How can a small helical protein hold a site built largely of loops, where oily side chains lie among charged ones and exposed backbone? That is the problem posed by this PAS fold-3 domain-containing protein from Hyphomicrobiales incertae sedis. All structures and binding effects described here are computed, and none is measured.

The target sequence: MLKDRTSLAIMPMPLPTPAIGTWECELPFEHLTWSDEVYDLFELPRGMRITRSEALGFYTDESRAALETIRAGAIEKQESFTLDLEIHTALGKTRWVRITANIEYRDGVPHRLYGTKQDITAEKTEA

The starting minibinder, 64 residues long: QELSEEERREREEEERRRREREREFYERLLEKIEEAYKNTDPDSPNGKRILEMIEQFREHLARM

Modelled complex:
């Protein structure tokens, strides 16, 4: 019960919040599903078919390595995770993305990862 | 402390290869976006958006 956060959400004219996109990755073949907000974040056509391998291409080398390492460990340890990662969008813009991930298991086998992606570039560029 | 000339050359070569891989990634992505456009009603809002993205994408690639 998060009363204080909920009350802020009902104000008649709240300050805009960054759109939060949702994503899923079905295992073992890593079939991705993205909400429209995630497509907009990466500046890709909404509904475009995209593989996980292609999606990883938007991350910087350092961010991609961190994501793959933490993801593998989280699956092994059955833990959720949150990471702040840097991407270069399809149109060449630098953005920072906060990724949350949860792992769904079926009969002890990881079946699906899912979570959110949110543009946090404003937070990273405030100096 | 200071990098040797050989080390500087290696860093420059690595950066060149990184840019080439990035360019190749965007080239393949453009091909995929163009294919998606062929299957879209060009007069729809989505079709117009995709066409604008293709034009911007081509300009970006030209600068890479």
């Amino acid at each position: 019960m998060l009363k204080d956060r909920t009350s802020l959400a009902i104000m008649p004219m709240p300050l805009p919040t960054p759109a939060i996109g949702t994503w899923e990755c079905e295992l073992p073949f890593e079939h991705l599903t993205w909400s429209d907000e995630v497509y907009d974040l990466f500046e890709l056509p909404r509904g475009m078919r995209i593989t996980r391998s292609e999606a990883l291409g938007f991350y910087t080398d350092e961010s991609r390595a961190a994501l793959e390492t933490i993801r593998a460990g989280a699956i092994e340890k059955q833990e959720s995770f949150t990471l702040d990662l840097e991407i270069h969008t399809a149109l060449g813009k630098t953005r920072w993305v906060r990724i949350t991930a949860n792992i769904e298991y079926r009969d002890g086998v990881p079946h699906r990862l899912y979570g959110t992606k949110q543009d946090i570039t404003a937070e990273k560029t405030e100096a | 402390q200071e990098l040797s000339e050989e080390e500087r050359r290696e860093r420059e070569e690595e950066e060149r290869r990184r840019r080439e891989r990035e360019r190749e990634f965007y080239e393949r992505l453009l091909e995929k976006i163009e294919e998606a456009y062929k299957n879209t009603d060009p007069d729809s809002p989505n079709g117009k958006r995709i066409l604008e993205m293709i034009e911007q994408f081509r300009e970006h690639l030209a600068r890479m």

The binder's first helix meets the target through F25, Y26, L29, K32 and I33, and its second through R49, I50, M53, Q56, F57 and H60. Each variant is made from, and compared with, the parent sequence, meaning the best design so far.

## Histidine at 25

Does the F25->H variant still hold onto the target as well as before?

No, it is predicted to hold on less well. In the parent sequence, F25 lies against the target's E54, G57 and F58, but with histidine the binder cannot be reliably placed. A smaller, more polar ring probably suits this patch poorly.

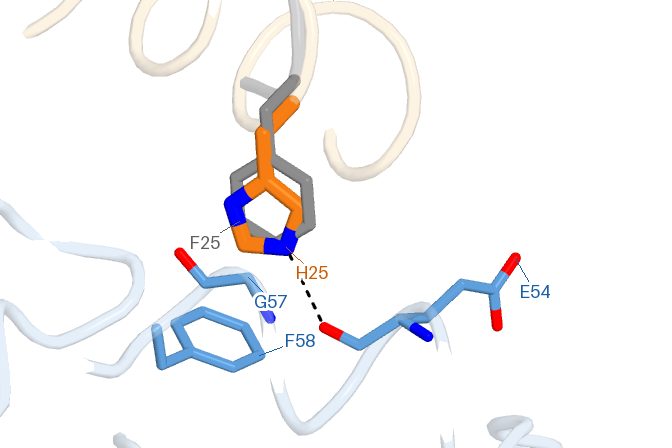
F25->H, with the old side chain in gray, the new one in orange and target residues E54, G57 and F58 in blue. In every panel, a dashed line is a polar contact in that particular model; the discussion ignores those that don't recur across predictions.

## Histidine at 28

How would binding shift if the binder took on R28->H?

It is predicted to strengthen. Arginine at this first-helix position makes no lasting contact, whereas histidine rests against the target's E54 and hydrogen bonds to it. The shorter, less flexible side chain may be easier to hold in place. This variant becomes the parent sequence.

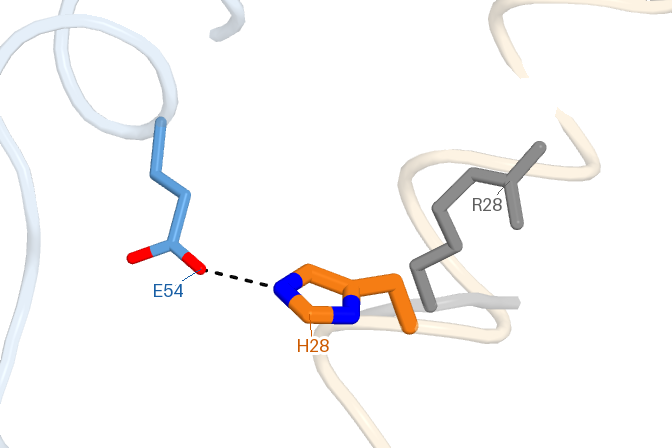
R28->H beside the target's E54.

## Tyrosine at 32

Does K32->Y weaken or strengthen the binder's grip?

It greatly weakens the predicted grip. K32 lies along the target's M48 and E54, forms a salt bridge with E54 and hydrogen bonds to the backbone of target R49. The variant has no dependable bound position, plausibly because a rigid, neutral ring cannot replace a flexible chain with a positive tip.

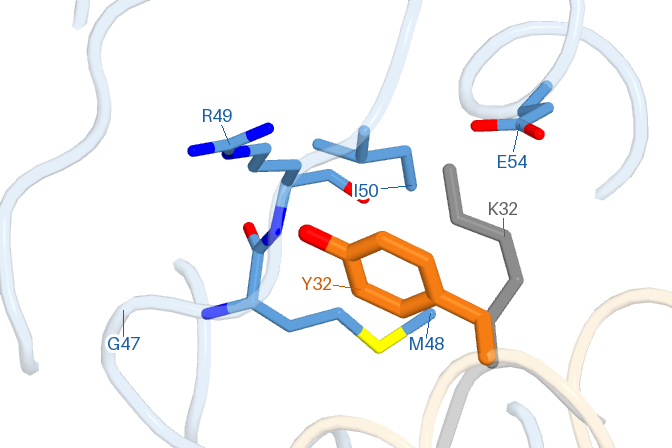
K32->Y laid onto the earlier design's pose, near target M48, R49 and E54.

## Arginine at 53

Does the binder hold on as well with M53->R?

No, its computed hold is weaker. Methionine nestles against the target's E43, L44 and P45. Arginine trades that packing for a hydrogen bond to the E43 backbone, while binder R49 loses its salt bridge to target D40. Here the losses seem to outweigh the gain, and M53 stays.

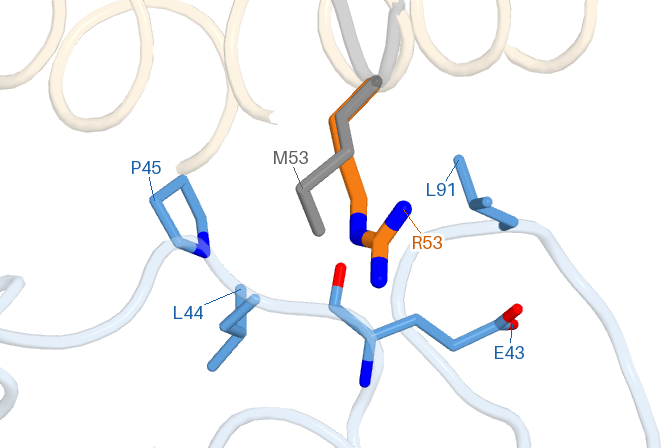
M53->R among target residues E43, L44, P45 and L91.

## Positions 25, 49 and 57

What happens to binding with F25->V/R49->K/F57->E?

It is expected to weaken sharply, and no credible complex emerges. The substitutions remove the ring that meets target G57 and F58, alter the partner of target D40, and put a charge where F57 touched the target's nonpolar A90 and L91. Lost hydrophobic packing is a likely cause, but no single substitution can be blamed.

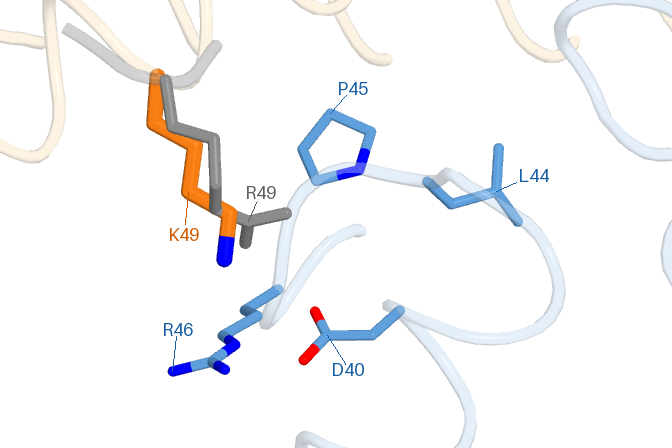
R49->K laid onto the earlier design's pose, near target D40, L44, P45 and R46.

## Tryptophan at 36

Would A36->W loosen or tighten the grip?

It tightens the modelled grip. Alanine has no steady contact, while tryptophan reaches from the first helix to the target's P45, G47 and M48. Covering this loop with a broad ring probably explains the gain. Binder R49 meanwhile loses both its salt bridge to target D40 and its closeness to the like-charged target R46. W36 is carried forward.

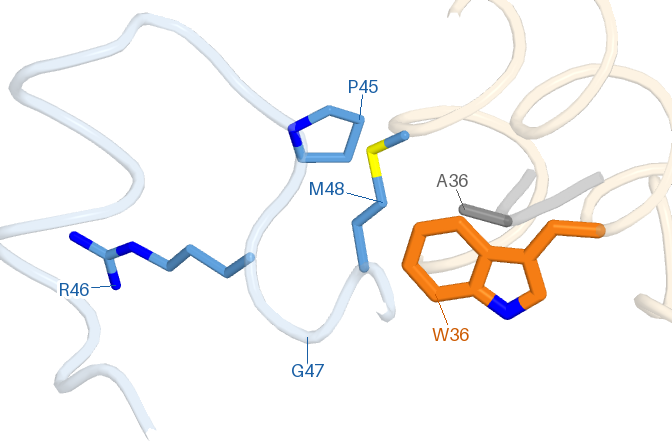
A36->W beside target residues P45, R46, G47 and M48.

## Valine at 53

Is the target held just as firmly after M53->V?

No, the predicted hold weakens. Methionine touches target L44 and P45, but valine keeps only P45. Its short, branched side chain seems to lack the reach, and valine is also generally less comfortable in a helix.

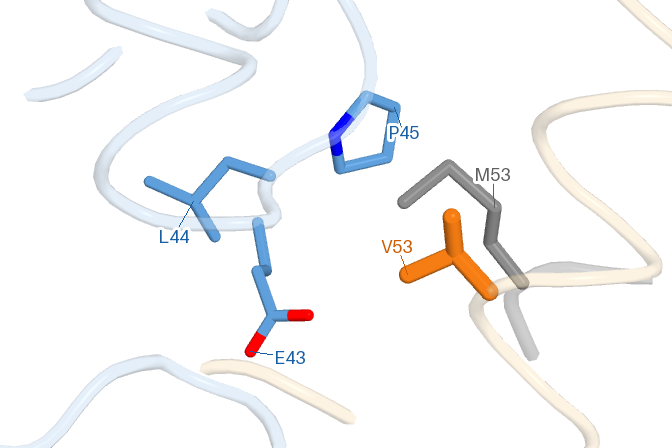
M53->V near target E43, L44 and P45.

## Glycine at 25

How would binding respond to F25->G?

Predicted binding falls steeply, and the binder's placement becomes uncertain. Glycine leaves no side chain to cover target E54, G57 and F58, and its flexibility may also loosen the first helix.

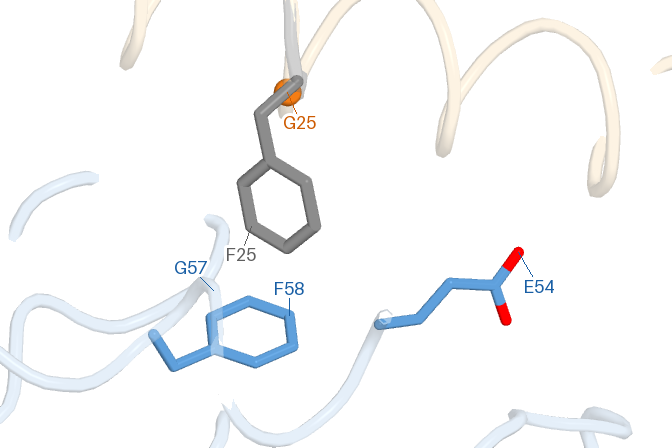
F25->G laid onto the earlier design's pose, with target E54, G57 and F58.

## Aspartate at 32

Does K32->D help or hurt the grip?

It hurts the computed grip. Lysine's salt bridge and backbone hydrogen bond give way to a negative charge near target E54, which probably repels it. Nearby, binder H28 loses its packing against E54 and W36 leaves target P45, although binder L29 gains target L44 and A90.

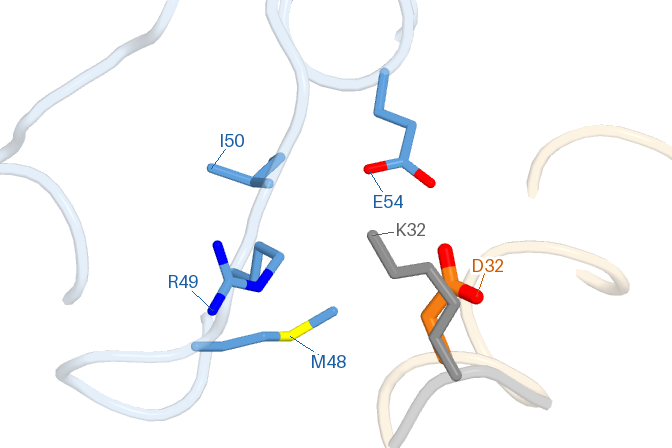
K32->D beside target M48, R49, I50 and E54.

## Threonine at 25

Can the F25->T variant hold on as well as the parent sequence?

No, it is predicted to hold on far less well, with no trustworthy bound arrangement. Small, polar threonine presumably cannot supply the broad face that phenylalanine lays on target E54, G57 and F58.

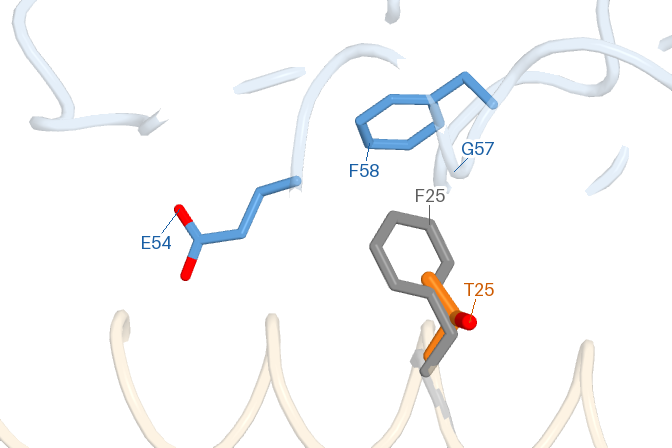
F25->T laid onto the earlier design's pose, near target E54, G57 and F58.

## Tryptophan at 49

How would binding shift if the binder took on R49->W?

It is expected to weaken. By now binder R49 only grazes target P45 and R46, and tryptophan merely grazes R46. Such faint contacts do not explain the decline.

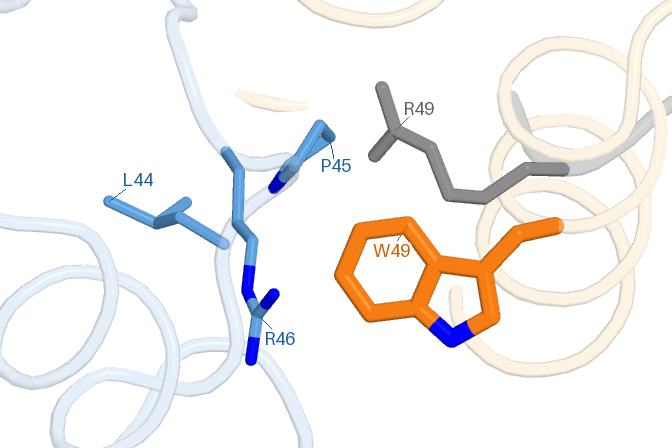
R49->W near target L44, P45 and R46.

## Methionine at 25

Does F25->M weaken or strengthen the grip?

It weakens the modelled grip greatly. Of target E54, G57 and F58, methionine keeps only G57, and binder H60 also loses target G92. Being hydrophobic is apparently not enough here, and the flat shape of the ring may matter too.

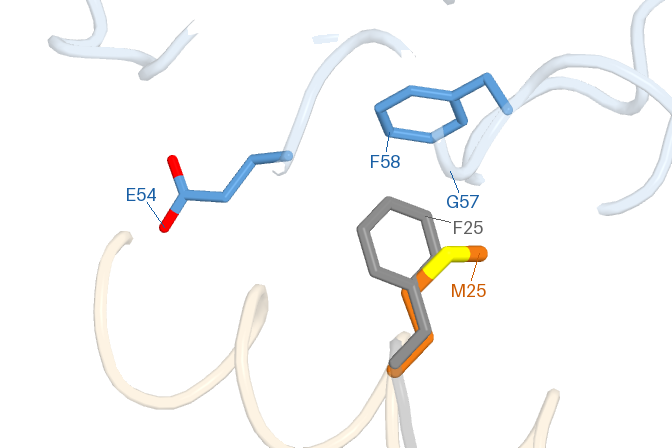
F25->M beside target E54, G57 and F58.

## Arginine at 53 alongside W36

With W36 in the parent sequence, does an M53->R variant hold on as well?

Yes, and it is predicted to hold even better. Methionine touches target L44 and P45. Arginine again hydrogen bonds to the backbone of target E43, but now also lies against P45 and L91. Only W36 distinguishes this from the earlier M53->R variant. Perhaps the added packing tips the balance, or it helps that the salt bridge to target D40 is already gone. R53 is kept.

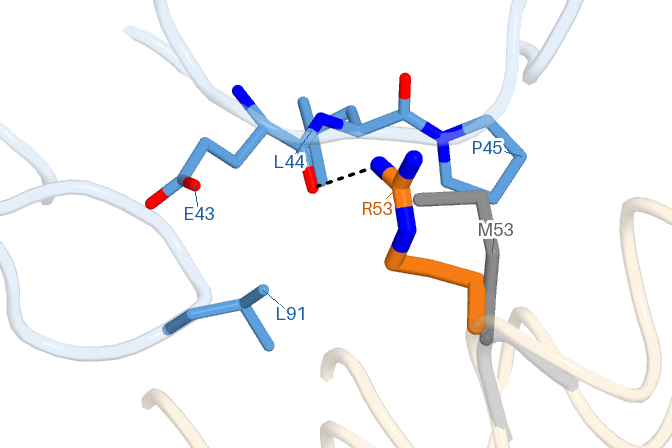
M53->R with target E43, L44, P45 and L91.

## Aspartate at 10

What does E10->D do to binding?

Predicted binding stays about the same. Neither acid makes steady contact from this remote part of the first helix. Binder F57 picks up target L91 without evident benefit, and the parent sequence keeps E10.

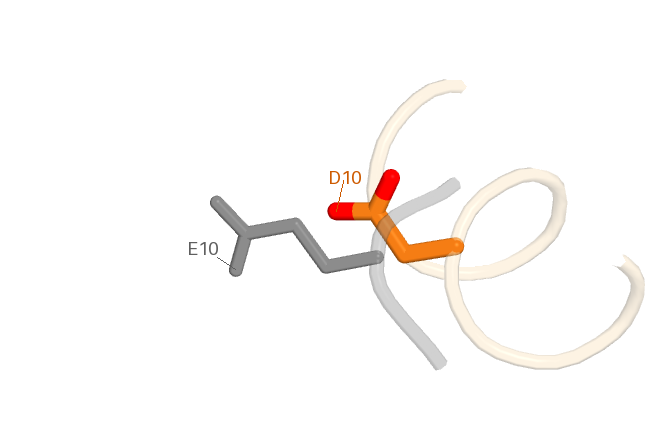
E10->D, with no target residue close enough to be drawn.

## Methionine at 25 alongside R53

With R53 in the binder, does F25->M tighten or loosen the grip?

It loosens the predicted grip. Methionine reaches both target G57 and F58 this time, which may be why the penalty is milder. It still misses phenylalanine's contact with target E54, and binder H60 again loses target G92.

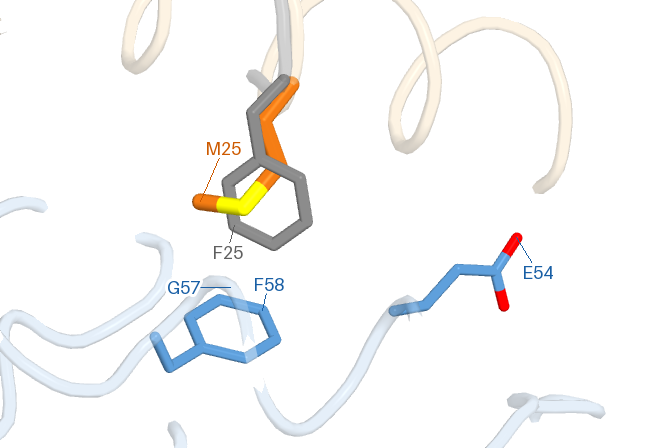
F25->M near target residues E54, G57 and F58.

## Positions 33, 36 and 49

Does the I33->L/W36->L/R49->Y variant hold on as well as before?

No, its computed hold is much weaker. L33 preserves the contacts with target P45 and M48, and Y49 gains P45. However, L36 gives up target G47 and M48, and binder R53 loses its hydrogen bond to target E43. Poorer coverage of the loop is a plausible cause, though the substitutions' effects cannot be separated.

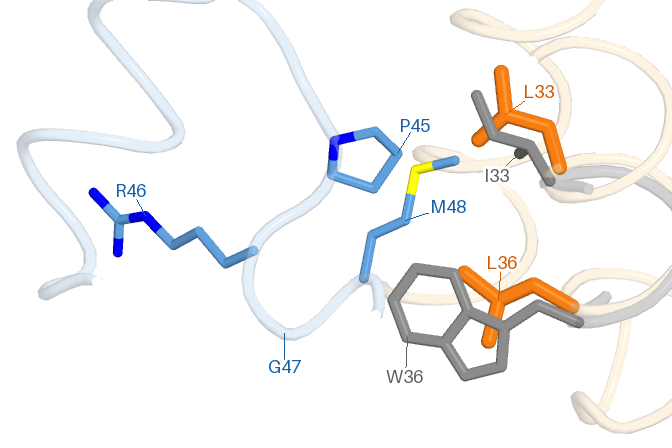
I33->L/W36->L beside target P45, R46, G47 and M48.

## Methionine at 50

How would binding change with I50->M in the binder?

It is predicted to weaken greatly. Both side chains only brush target P45, so the contacts offer no explanation. Isoleucine might instead matter to the binder's own shape.

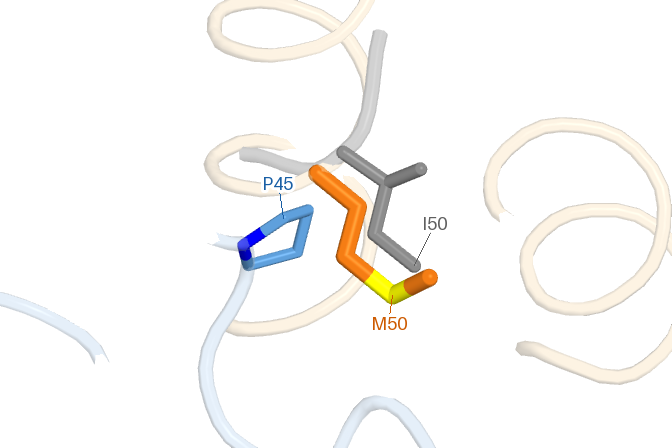
I50->M near the target's P45.

## Positions 22, 32 and 57

Does E22->R/K32->R/F57->L weaken or strengthen the grip?

It strengthens the predicted grip. R22, on the first helix, settles against target H88, which glutamate scarcely reached. R32 keeps all of lysine's interactions, while L57 only skims target A90 and L91, where phenylalanine rested on A90.

Elsewhere, binder R18 gains a salt bridge to target D61 and L29 gains target L44 and A90, though binder F25, W36 and R53 each lose some packing. The credit belongs to the combination, and all three substitutions enter the parent sequence.

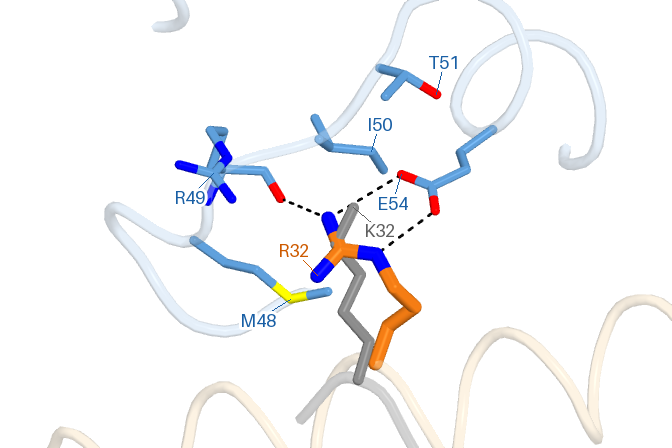
K32->R beside target M48, R49, I50, T51 and E54.

## Positions 22, 32 and 53

Is the target held as well after R22->S/R32->F/R53->K?

No, the expected hold is far weaker. S22 loses target H88. F32 touches target M48 and R49 but forms neither the salt bridge nor the backbone hydrogen bond, and K53 meets target P45 without arginine's bond to E43. Binder H28 also lets go of target E54. Together, these lost polar interactions probably account for much of the drop.

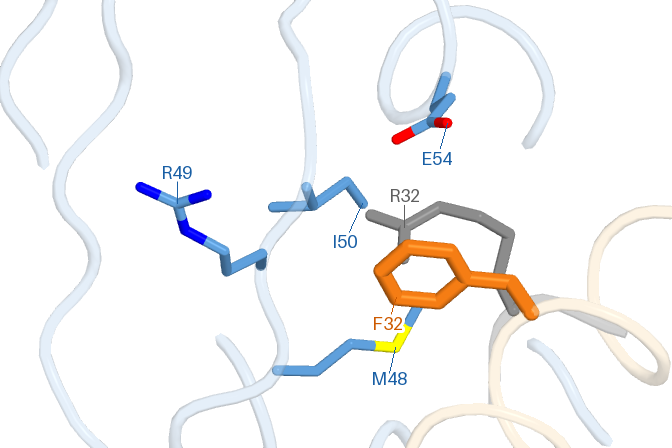
R32->F near target M48, R49, I50 and E54.

## What the target wants

Which design comes out best?

It is the one carrying E22->R/R28->H/K32->R/A36->W/M53->R/F57->L. It is predicted to bind far better than the starting design, and its interface is modelled with confidence.

Its sequence: QELSEEERREREEEERRRRERRREFYEHLLERIEEWYKNTDPDSPNGKRILERIEQLREHLARM

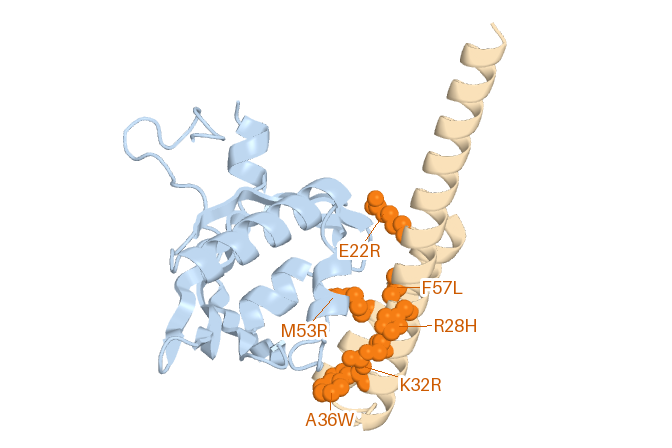
The whole final complex, with the target in pale blue, the binder in pale orange and the side chains that differ from the start as orange spheres.

What do the predictions favor in a binder for this site?

They favor a first helix with well-shaped hydrophobic side chains: phenylalanine at 25 over target G57 and F58, and tryptophan at 36 over target G47 and M48. Binder L29 and I33 add packing between them, and Y26 hydrogen bonds to the backbone of target T89, though none of these three is varied alone.

They also favor polar partners for the target's acids. Target E54 is met by histidine at 28 and a long, positive side chain at 32, either lysine or arginine, which also bonds to the backbone of target R49. Binder R18 and R21 pair with target D61, and R22 rests on target H88. On the second helix, the predictions favor isoleucine at 50 and, once W36 is present, arginine at 53 reaching the backbone of target E43.

They argue against smaller, polar or flexible replacements at 25, an acid or aromatic ring at 32, tryptophan at 49, methionine at 50 and valine at 53. They also suggest retrying a rejected substitution after its surroundings change, since the same arginine at 53 lowers predicted binding in one parent sequence and raises it in another.